Mutating a minibinder against ribosome-binding factor A

The target is bacterial ribosome-binding factor A: MNNNKPYSRLERINNQILSIIGDAFIERMPSSEFGLLTISRVKVSSDLRNADIFYTVFNPQKTKKELNIAINKKRKFFRKILSIKMQTKNIPDLSFYYDDTFEYQNHLNELFKKINIK

The binder starts as this 63-residue sequence: DEIEEYMEKLRIVFQAAIEELLEIFKEAGGDEKKQKKVQRAIQDYVTRYYQILDELEELAEEQ

Co-folded model of the target and the binder:
């Protein structure tokens, strides 16, 4: 009967960060300059000191390396947005990582097309 | 095996839907309000897809 797991608090914080930073991507990272940035996952450490933010991009306007550098240069700006919108004393440090899961699935699709295409 | 096949079907549907949303986003060029709405829909859809993948992966590991 133990439905109250420690993950529920961390999961709520993950979702808050995802929503806030997702909005910030939409408002502050123009798609004409970067491509359409989206957040796939957020993982906050159990001590709430760090948050890893995984993102992907559609119709990229920069290389993966250029995107990652540009986004991570703004991590203090994004952290400030979190501090304004979250009602917690402790705001985690942010690190942004390109999520290649979508590209990996696309690669498998291309392989399947080669096997099955007439 | 059955879960893996289901995940593949979900991926195909996800990719088709994303491609349609990206076309709508492109067609909304010049209409910033519409573009932001479509961008939010894309964000929400991507987020939900990864959540479903994580849930299915957990299910496969349980049995």
């Amino acid at each position: 009967m133990n439905n109250n797991k420690p993950y529920s608090r961390l999961e709520r914080i993950n979702n808050q960060i995802l929503s806030i930073i997702g909005d910030a991507f939409i408002e502050r990272m123009p798609s004409s300059e970067f491509g359409l940035l989206t957040i796939s996952r957020v993982k906050v450490s159990s001590d709430l000191r760090n948050a890893d933010i995984f993102y992907t991009v559609f119709n990229p306007q920069k290389t993966k390396k250029e995107l990652n550098i540009a986004i991570n240069k703004k991590r203090k700006f994004f952290r400030k947005i979190l501090s304004i919108k979250m009602q917690t004393k402790n705001i985690p440090d942010l690190s942004f990582y390109y999520d290649d899961t979508f590209e990996y699935q696309n690669h498998l699709n291309e392989l399947f097309k080669k096997i099955n295409i007439k | 095996d059955e879960i893996e096949e289901y995940m593949e079907k979900l991926r195909i549907v996800f990719q088709a839907a994303i491609e349609e949303l990206l076309e709508i986003f492109k067609e909304a060029g010049g209409d910033e309000k519409k573009q932001k709405k479509v961008q939010r829909a894309i964000q929400d859809y991507v987020t939900r897809y990864y959540q479903i993948l994580d849930e299915l992966e957990e299910l496969a590991e349980e049995q």

All structures and effects described here come from computation rather than measurement, so real binding may differ.

True or false: with threonine in place of the binder's Arg11, predicted binding weakens? False; it stays about the same. On the first helix, arginine packs against the target's Gln105 and Asn109 and hydrogen-bonds to the latter. Threonine keeps only the Gln105 contact, so that bond seems dispensable. Arg11 stays for now.

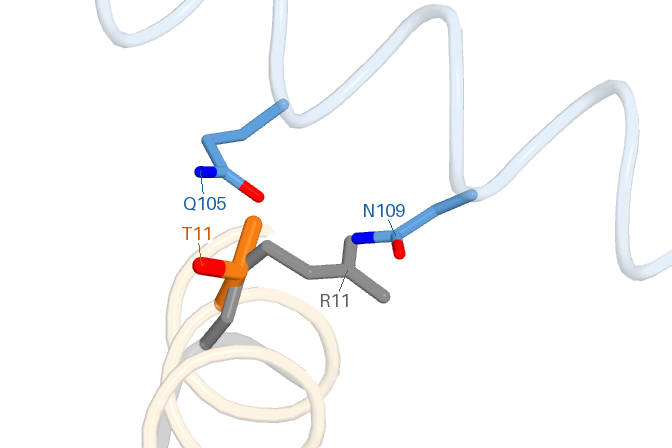
Threonine in place of Arg11 near target Gln105 and Asn109, with the old side chain gray, the new one orange and target residues blue. The close-ups each come from a single predicted structure, whose polar contacts are dashed; the text goes by what most predictions agree on, which may be fewer bonds.

Would serine in place of Leu22 hurt how the binder sticks? Yes, it is predicted to hurt. Leucine, also on the first helix, rests against the target's Phe58, while the serine variant cannot be placed reliably. Serine may be too short to cover this part of the surface, and leucine stays.

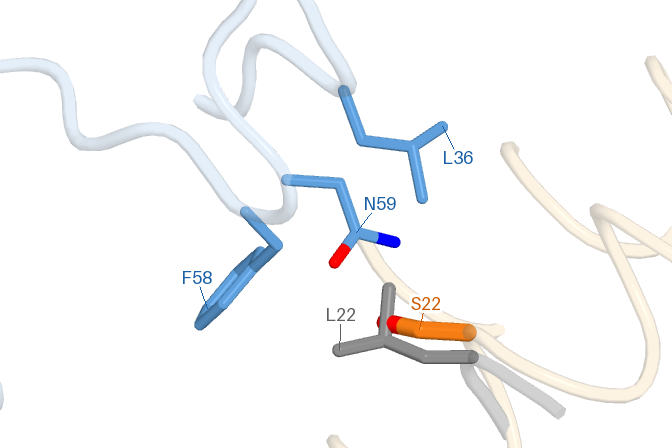
Serine in place of Leu22, with target Leu36, Phe58 and Asn59.

Should histidine in place of Gln51 bind worse than the parent sequence, the best design so far? No, it should bind about equally. This second-helix glutamine only grazes the target's Asn15, and histidine finds no lasting partner. The mutation is dropped.

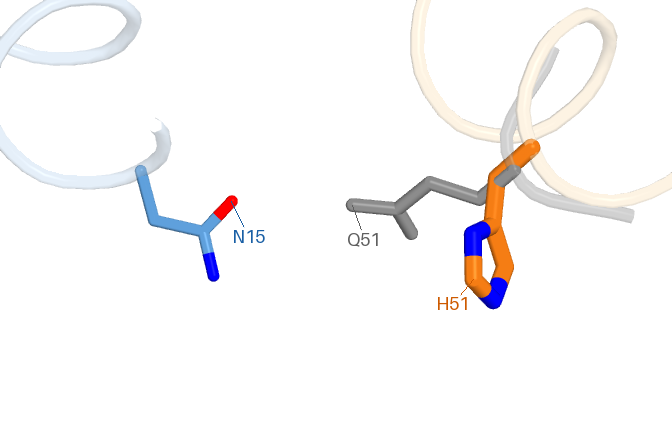
Histidine in place of Gln51, with target Asn15.

How does binding fare with threonine in place of Val46 and phenylalanine in place of Tyr50? It is predicted to improve. Both sit on the second helix. Threonine keeps valine's contact with the target's Thr38 but leaves Phe58. Phenylalanine, lacking tyrosine's hydroxyl, still meets target Ser40, Arg41 and Thr101 and adds Asp99. Elsewhere, binder Phe25 leaves target Ser31, and binder Thr47 loses its hydrogen bond to the backbone of target Ile39. The ring may fit better, but neither mutation can be credited alone. Both enter the parent sequence.

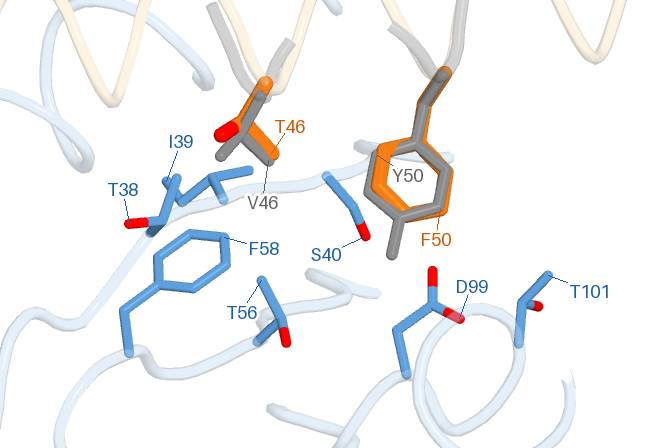
Threonine in place of Val46 and phenylalanine in place of Tyr50, with target Thr38, Ser40, Phe58, Asp99 and Thr101.

What do valine in place of Ile18 and tryptophan in place of Tyr49 do to binding? They impair it severely in the prediction. Isoleucine lies against the target's Phe58, and tyrosine brushes its Phe102 and Gln105. The variant has no dependable bound position, so lost packing from valine and crowding from tryptophan are only possibilities. Neither is kept.

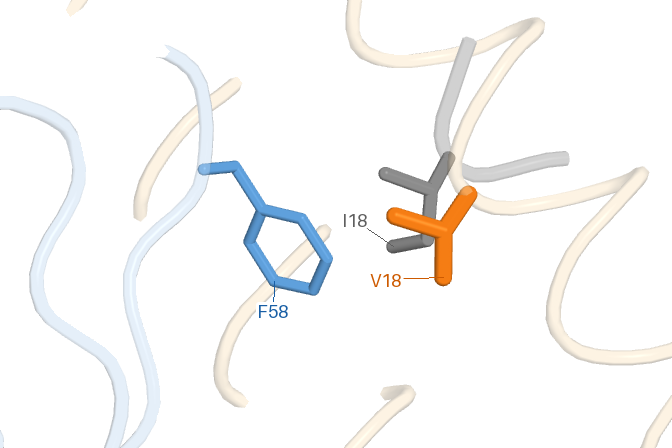
Valine in place of Ile18, with target Phe58.

Would threonine in place of Gln51 be worth keeping? Not especially; predicted binding barely changes. Like histidine, threonine gives up the faint touch on the target's Asn15, which suggests that this position contributes little. Glutamine remains.

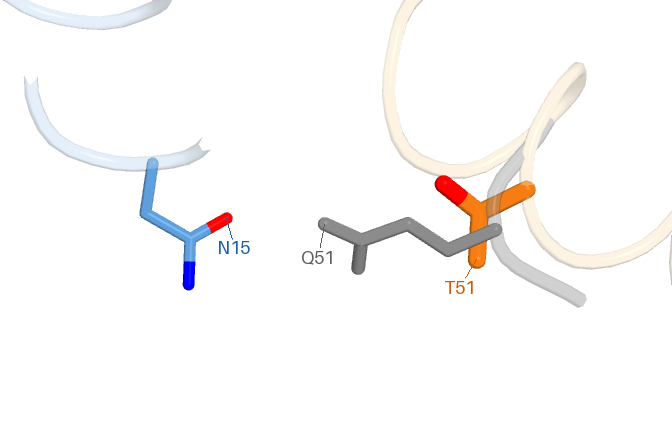
Threonine in place of Gln51, with target Asn15.

True or false: with aspartate in place of Glu58, the binder falls behind the parent sequence? False; it is expected to bind just as well. The mutation shortens an acidic side chain late in the second helix, and neither version touches the target consistently. It is set aside.

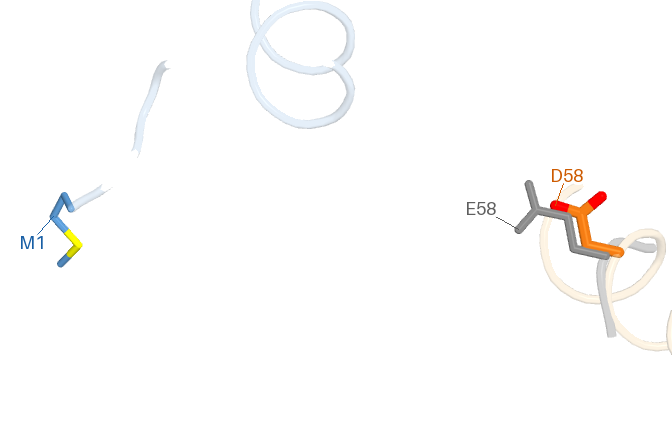
Aspartate in place of Glu58, with target Met1.

Would arginine in place of Met7, with threonine in place of Arg11, hurt binding? No, the pair should help. Methionine has no stable contact, whereas arginine reaches the target's Gln105. Thr11 keeps the packing on target Phe102 and Gln105 but loses the hydrogen bond that Arg11 makes to Asn106 in this parent sequence. Binder Gln15 now bonds to that asparagine, and binder Glu8 meets target Asn109, with packing and a backbone hydrogen bond. Thr11 alone was neutral in an earlier background, hinting that Arg7 or the combination matters. Both are carried forward.

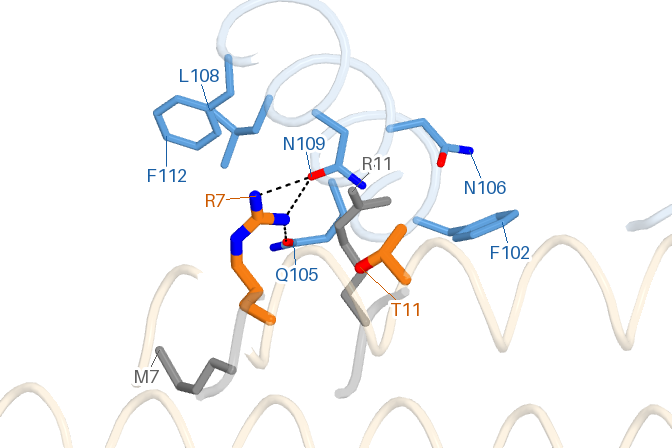
Arginine in place of Met7 and threonine in place of Arg11, with target Phe102, Gln105, Asn106 and Asn109.

Should we expect weaker binding with histidine in place of Gln39? No, it should bind better. On the second helix, histidine preserves glutamine's packing against the target's Ile26 and Leu36 and adds a hydrogen bond to the backbone of Leu37. Its rigid ring probably holds a polar nitrogen in a useful position while covering these greasy neighbours. His39 joins the parent sequence.

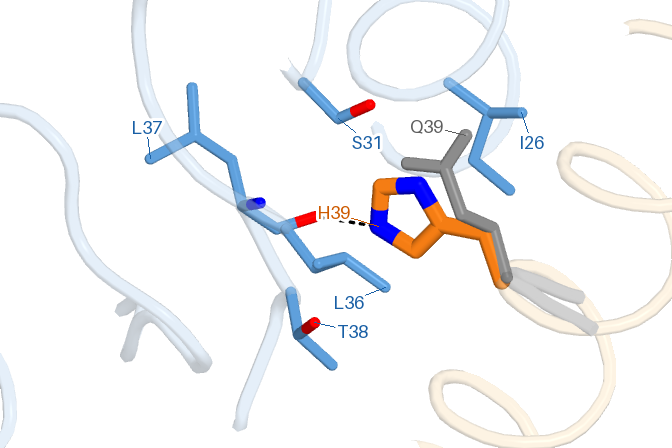
Histidine in place of Gln39, with target Ile26, Leu36 and Leu37.

What is the outcome with tyrosine in place of Lys36 and serine in place of Asp54? Predicted binding is impaired. Tyrosine still packs on the target's Ile26 and Glu27, but a hydrogen bond replaces lysine's salt bridge to Glu27. Serine loses aspartate's salt bridge to target Arg41, and binder Phe50 leaves that arginine too. Removing charge pairs at both ends of the second helix plausibly explains the decline, though their shares are unknown. The pair is discarded.

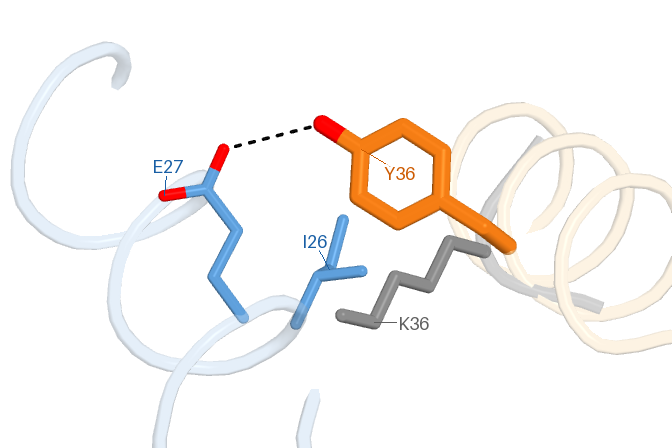
Tyrosine in place of Lys36, with target Ile26 and Glu27.

What do lysine in place of Arg7 and arginine in place of Phe14 do? They greatly weaken predicted binding. Lysine loses the contact with the target's Gln105. Arg14 still touches target Phe102, but the binder shifts and its Gln15 slips off that ring. A charged side chain may be a poor substitute for an aromatic partner here, although the lysine could also be responsible. Both are rejected.

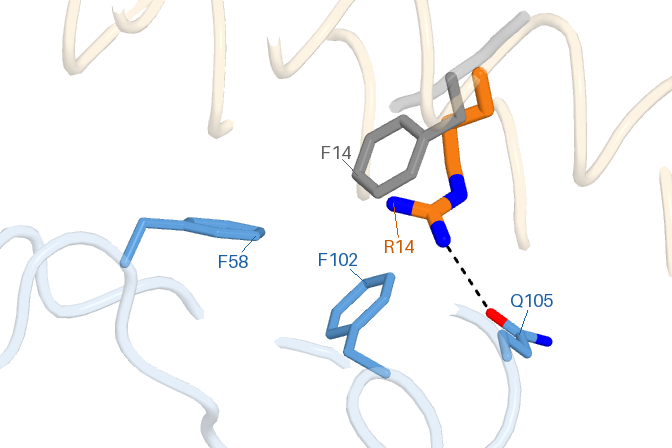
Arginine in place of Phe14, with target Phe58, Phe102 and Gln105.

Would leucine in place of Ile18 and isoleucine in place of Thr46 be worth adopting? No, predicted binding declines sharply. Leucine still meets the target's Phe58, and Ile46 extends beyond Thr38 to Phe58 and Phe102. Binder Phe25 and Phe50 gain contacts as well, but binder Gln15 leaves Phe102 and binder Ile42 trades Phe58 for target Leu36. The contacts do not readily explain so large a drop; perhaps the new shapes disturb a close fit. The parent sequence stands.

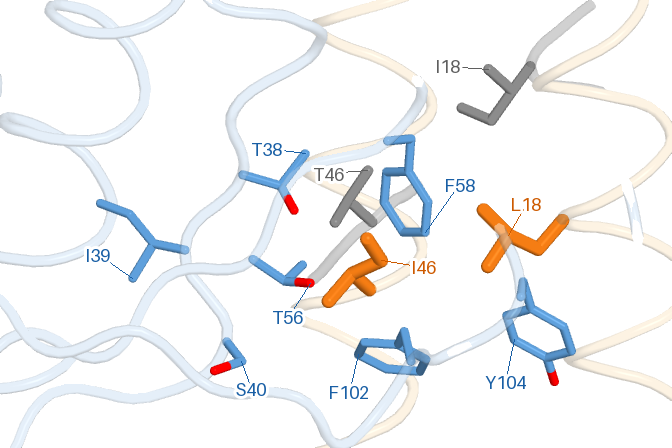
Leucine in place of Ile18 and isoleucine in place of Thr46, with target Thr38, Phe58 and Phe102.

True or false: isoleucine in place of Arg40, with leucine in place of Phe50, lowers predicted binding? True. Isoleucine keeps the target's Ile26 but cannot form arginine's salt bridge to Asp23. Leucine retains target Ser40 and gains Phe102 while losing Arg41, Asp99 and Thr101. Despite some gains elsewhere, binder Thr11 and Gln15 also lose contacts. The missing charge, the missing ring or both could be the cause, and neither mutation is retained.

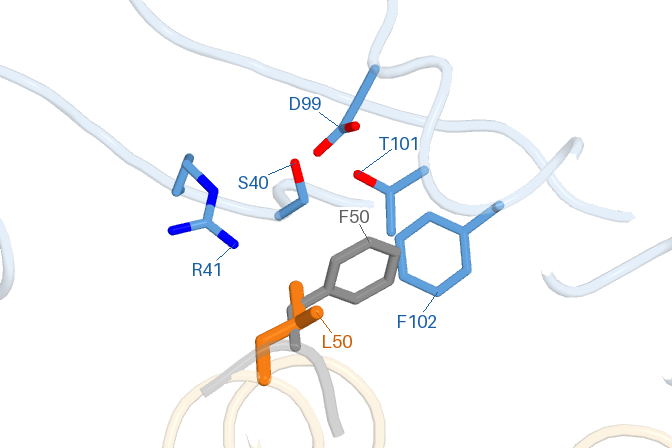
Leucine in place of Phe50, with target Ser40, Arg41, Asp99, Thr101 and Phe102.

Would serine in place of Glu8 and threonine in place of Ile42 hurt? No, there is likely no real effect. Serine swaps packing on the target's Asn109 for a hydrogen bond, and threonine adds target Leu36 and Thr38 to the existing Phe58 contact. Among other adjustments, binder Phe14 reaches Phe58 as binder Leu22 leaves it. Gains and losses may cancel, and the pair is not adopted.

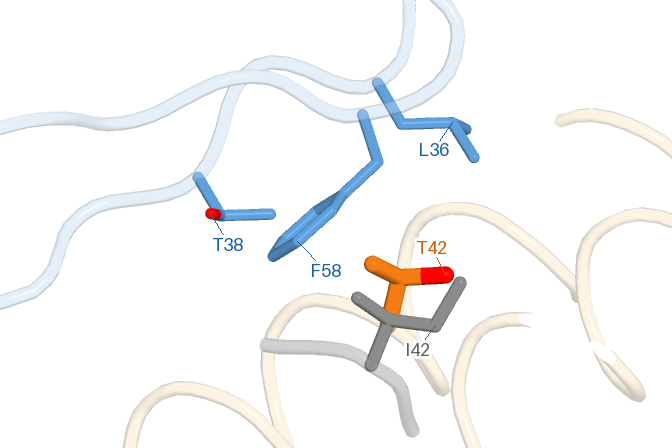
Threonine in place of Ile42, with target Leu36, Thr38 and Phe58.

Should lysine in place of Leu22 bind worse than the parent sequence? No, about the same is expected. Leucine here touches the target's Leu36 and Phe58, whereas lysine lies against Asn59 in a loop. Given the earlier serine result, side-chain length may matter more than strict hydrophobicity, although the background has changed. Leucine is retained.

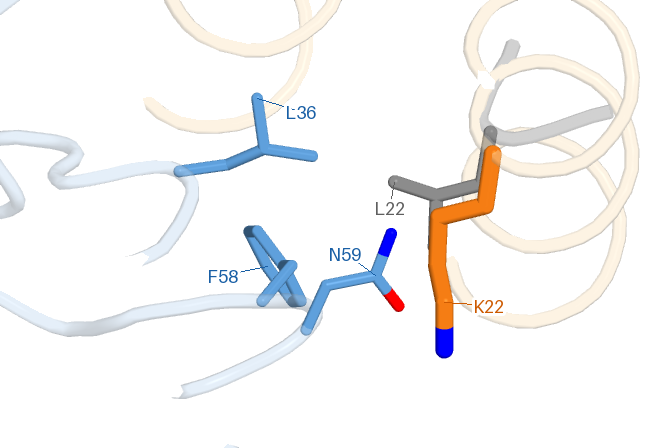
Lysine in place of Leu22, with target Leu36, Phe58 and Asn59.

How does binding respond to glutamate in place of Ile12? It is essentially unchanged in the prediction. Both side chains only skim the target's Asn109, and new contacts from binder Glu4 to target Phe112 and binder Thr11 to target Asn106 bring no clear benefit. Isoleucine stays.

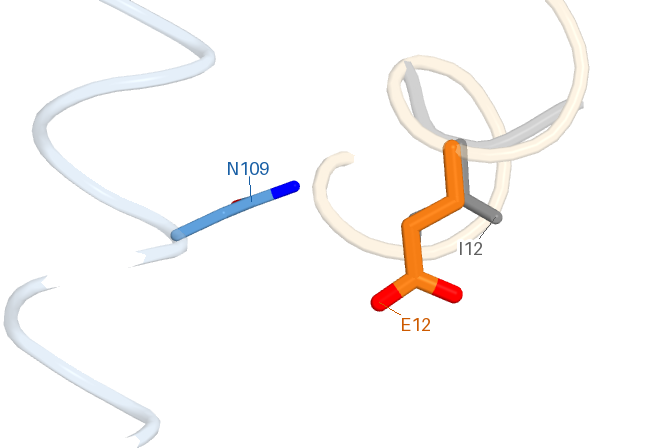
Glutamate in place of Ile12, with target Asn109.

The best design overall comes from the histidine round at position 39 and carries the new Arg7, Thr11, His39, Thr46 and Phe50. It is predicted to bind far better than the starting design, with a confidently modelled interface: DEIEEYREKLTIVFQAAIEELLEIFKEAGGDEKKQKKVHRAIQDYTTRYFQILDELEELAEEQ

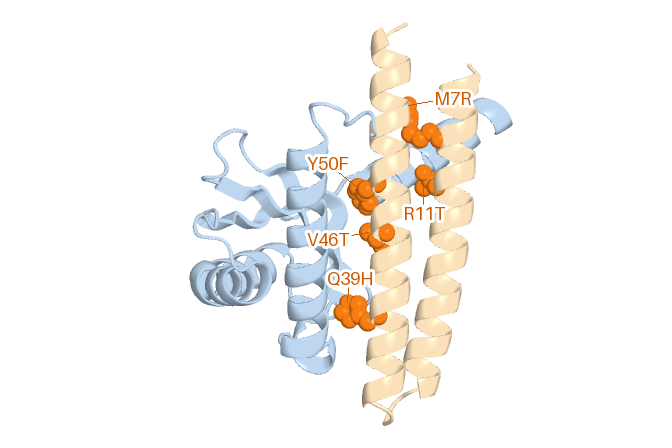
The final complex, with the target pale blue, the binder pale orange and side chains that differ from the start as orange spheres.

For this target, the predictions favor a well-fitted nonpolar centre. Binder Ile18, Leu22, Phe25 and Ile42 cover target Leu36 and Phe58, while binder Phe14 and Tyr49 meet Phe102. Around it, they favor histidine at 39 to reach the Leu37 backbone, Gln43 bonded to the Ile39 backbone, and small Thr46 paired with aromatic Phe50 over target Thr38, Ser40 and Thr101. Binder Arg7, Thr11 and Gln15 suit the target helix bearing Gln105 and Asn106. Binder Lys36, Arg40 and Asp54 supply opposite charges to target Glu27, Asp23 and Arg41.

The predictions argue against serine at 22 and, on evidence from paired mutations only, against removing those salt bridges, reshaping Ile18, adding bulk at 46 or 49, or losing the rings at 14 and 50. Binder positions 12, 51 and 58 appear to offer little, and extra contacts alone do not guarantee better predicted binding.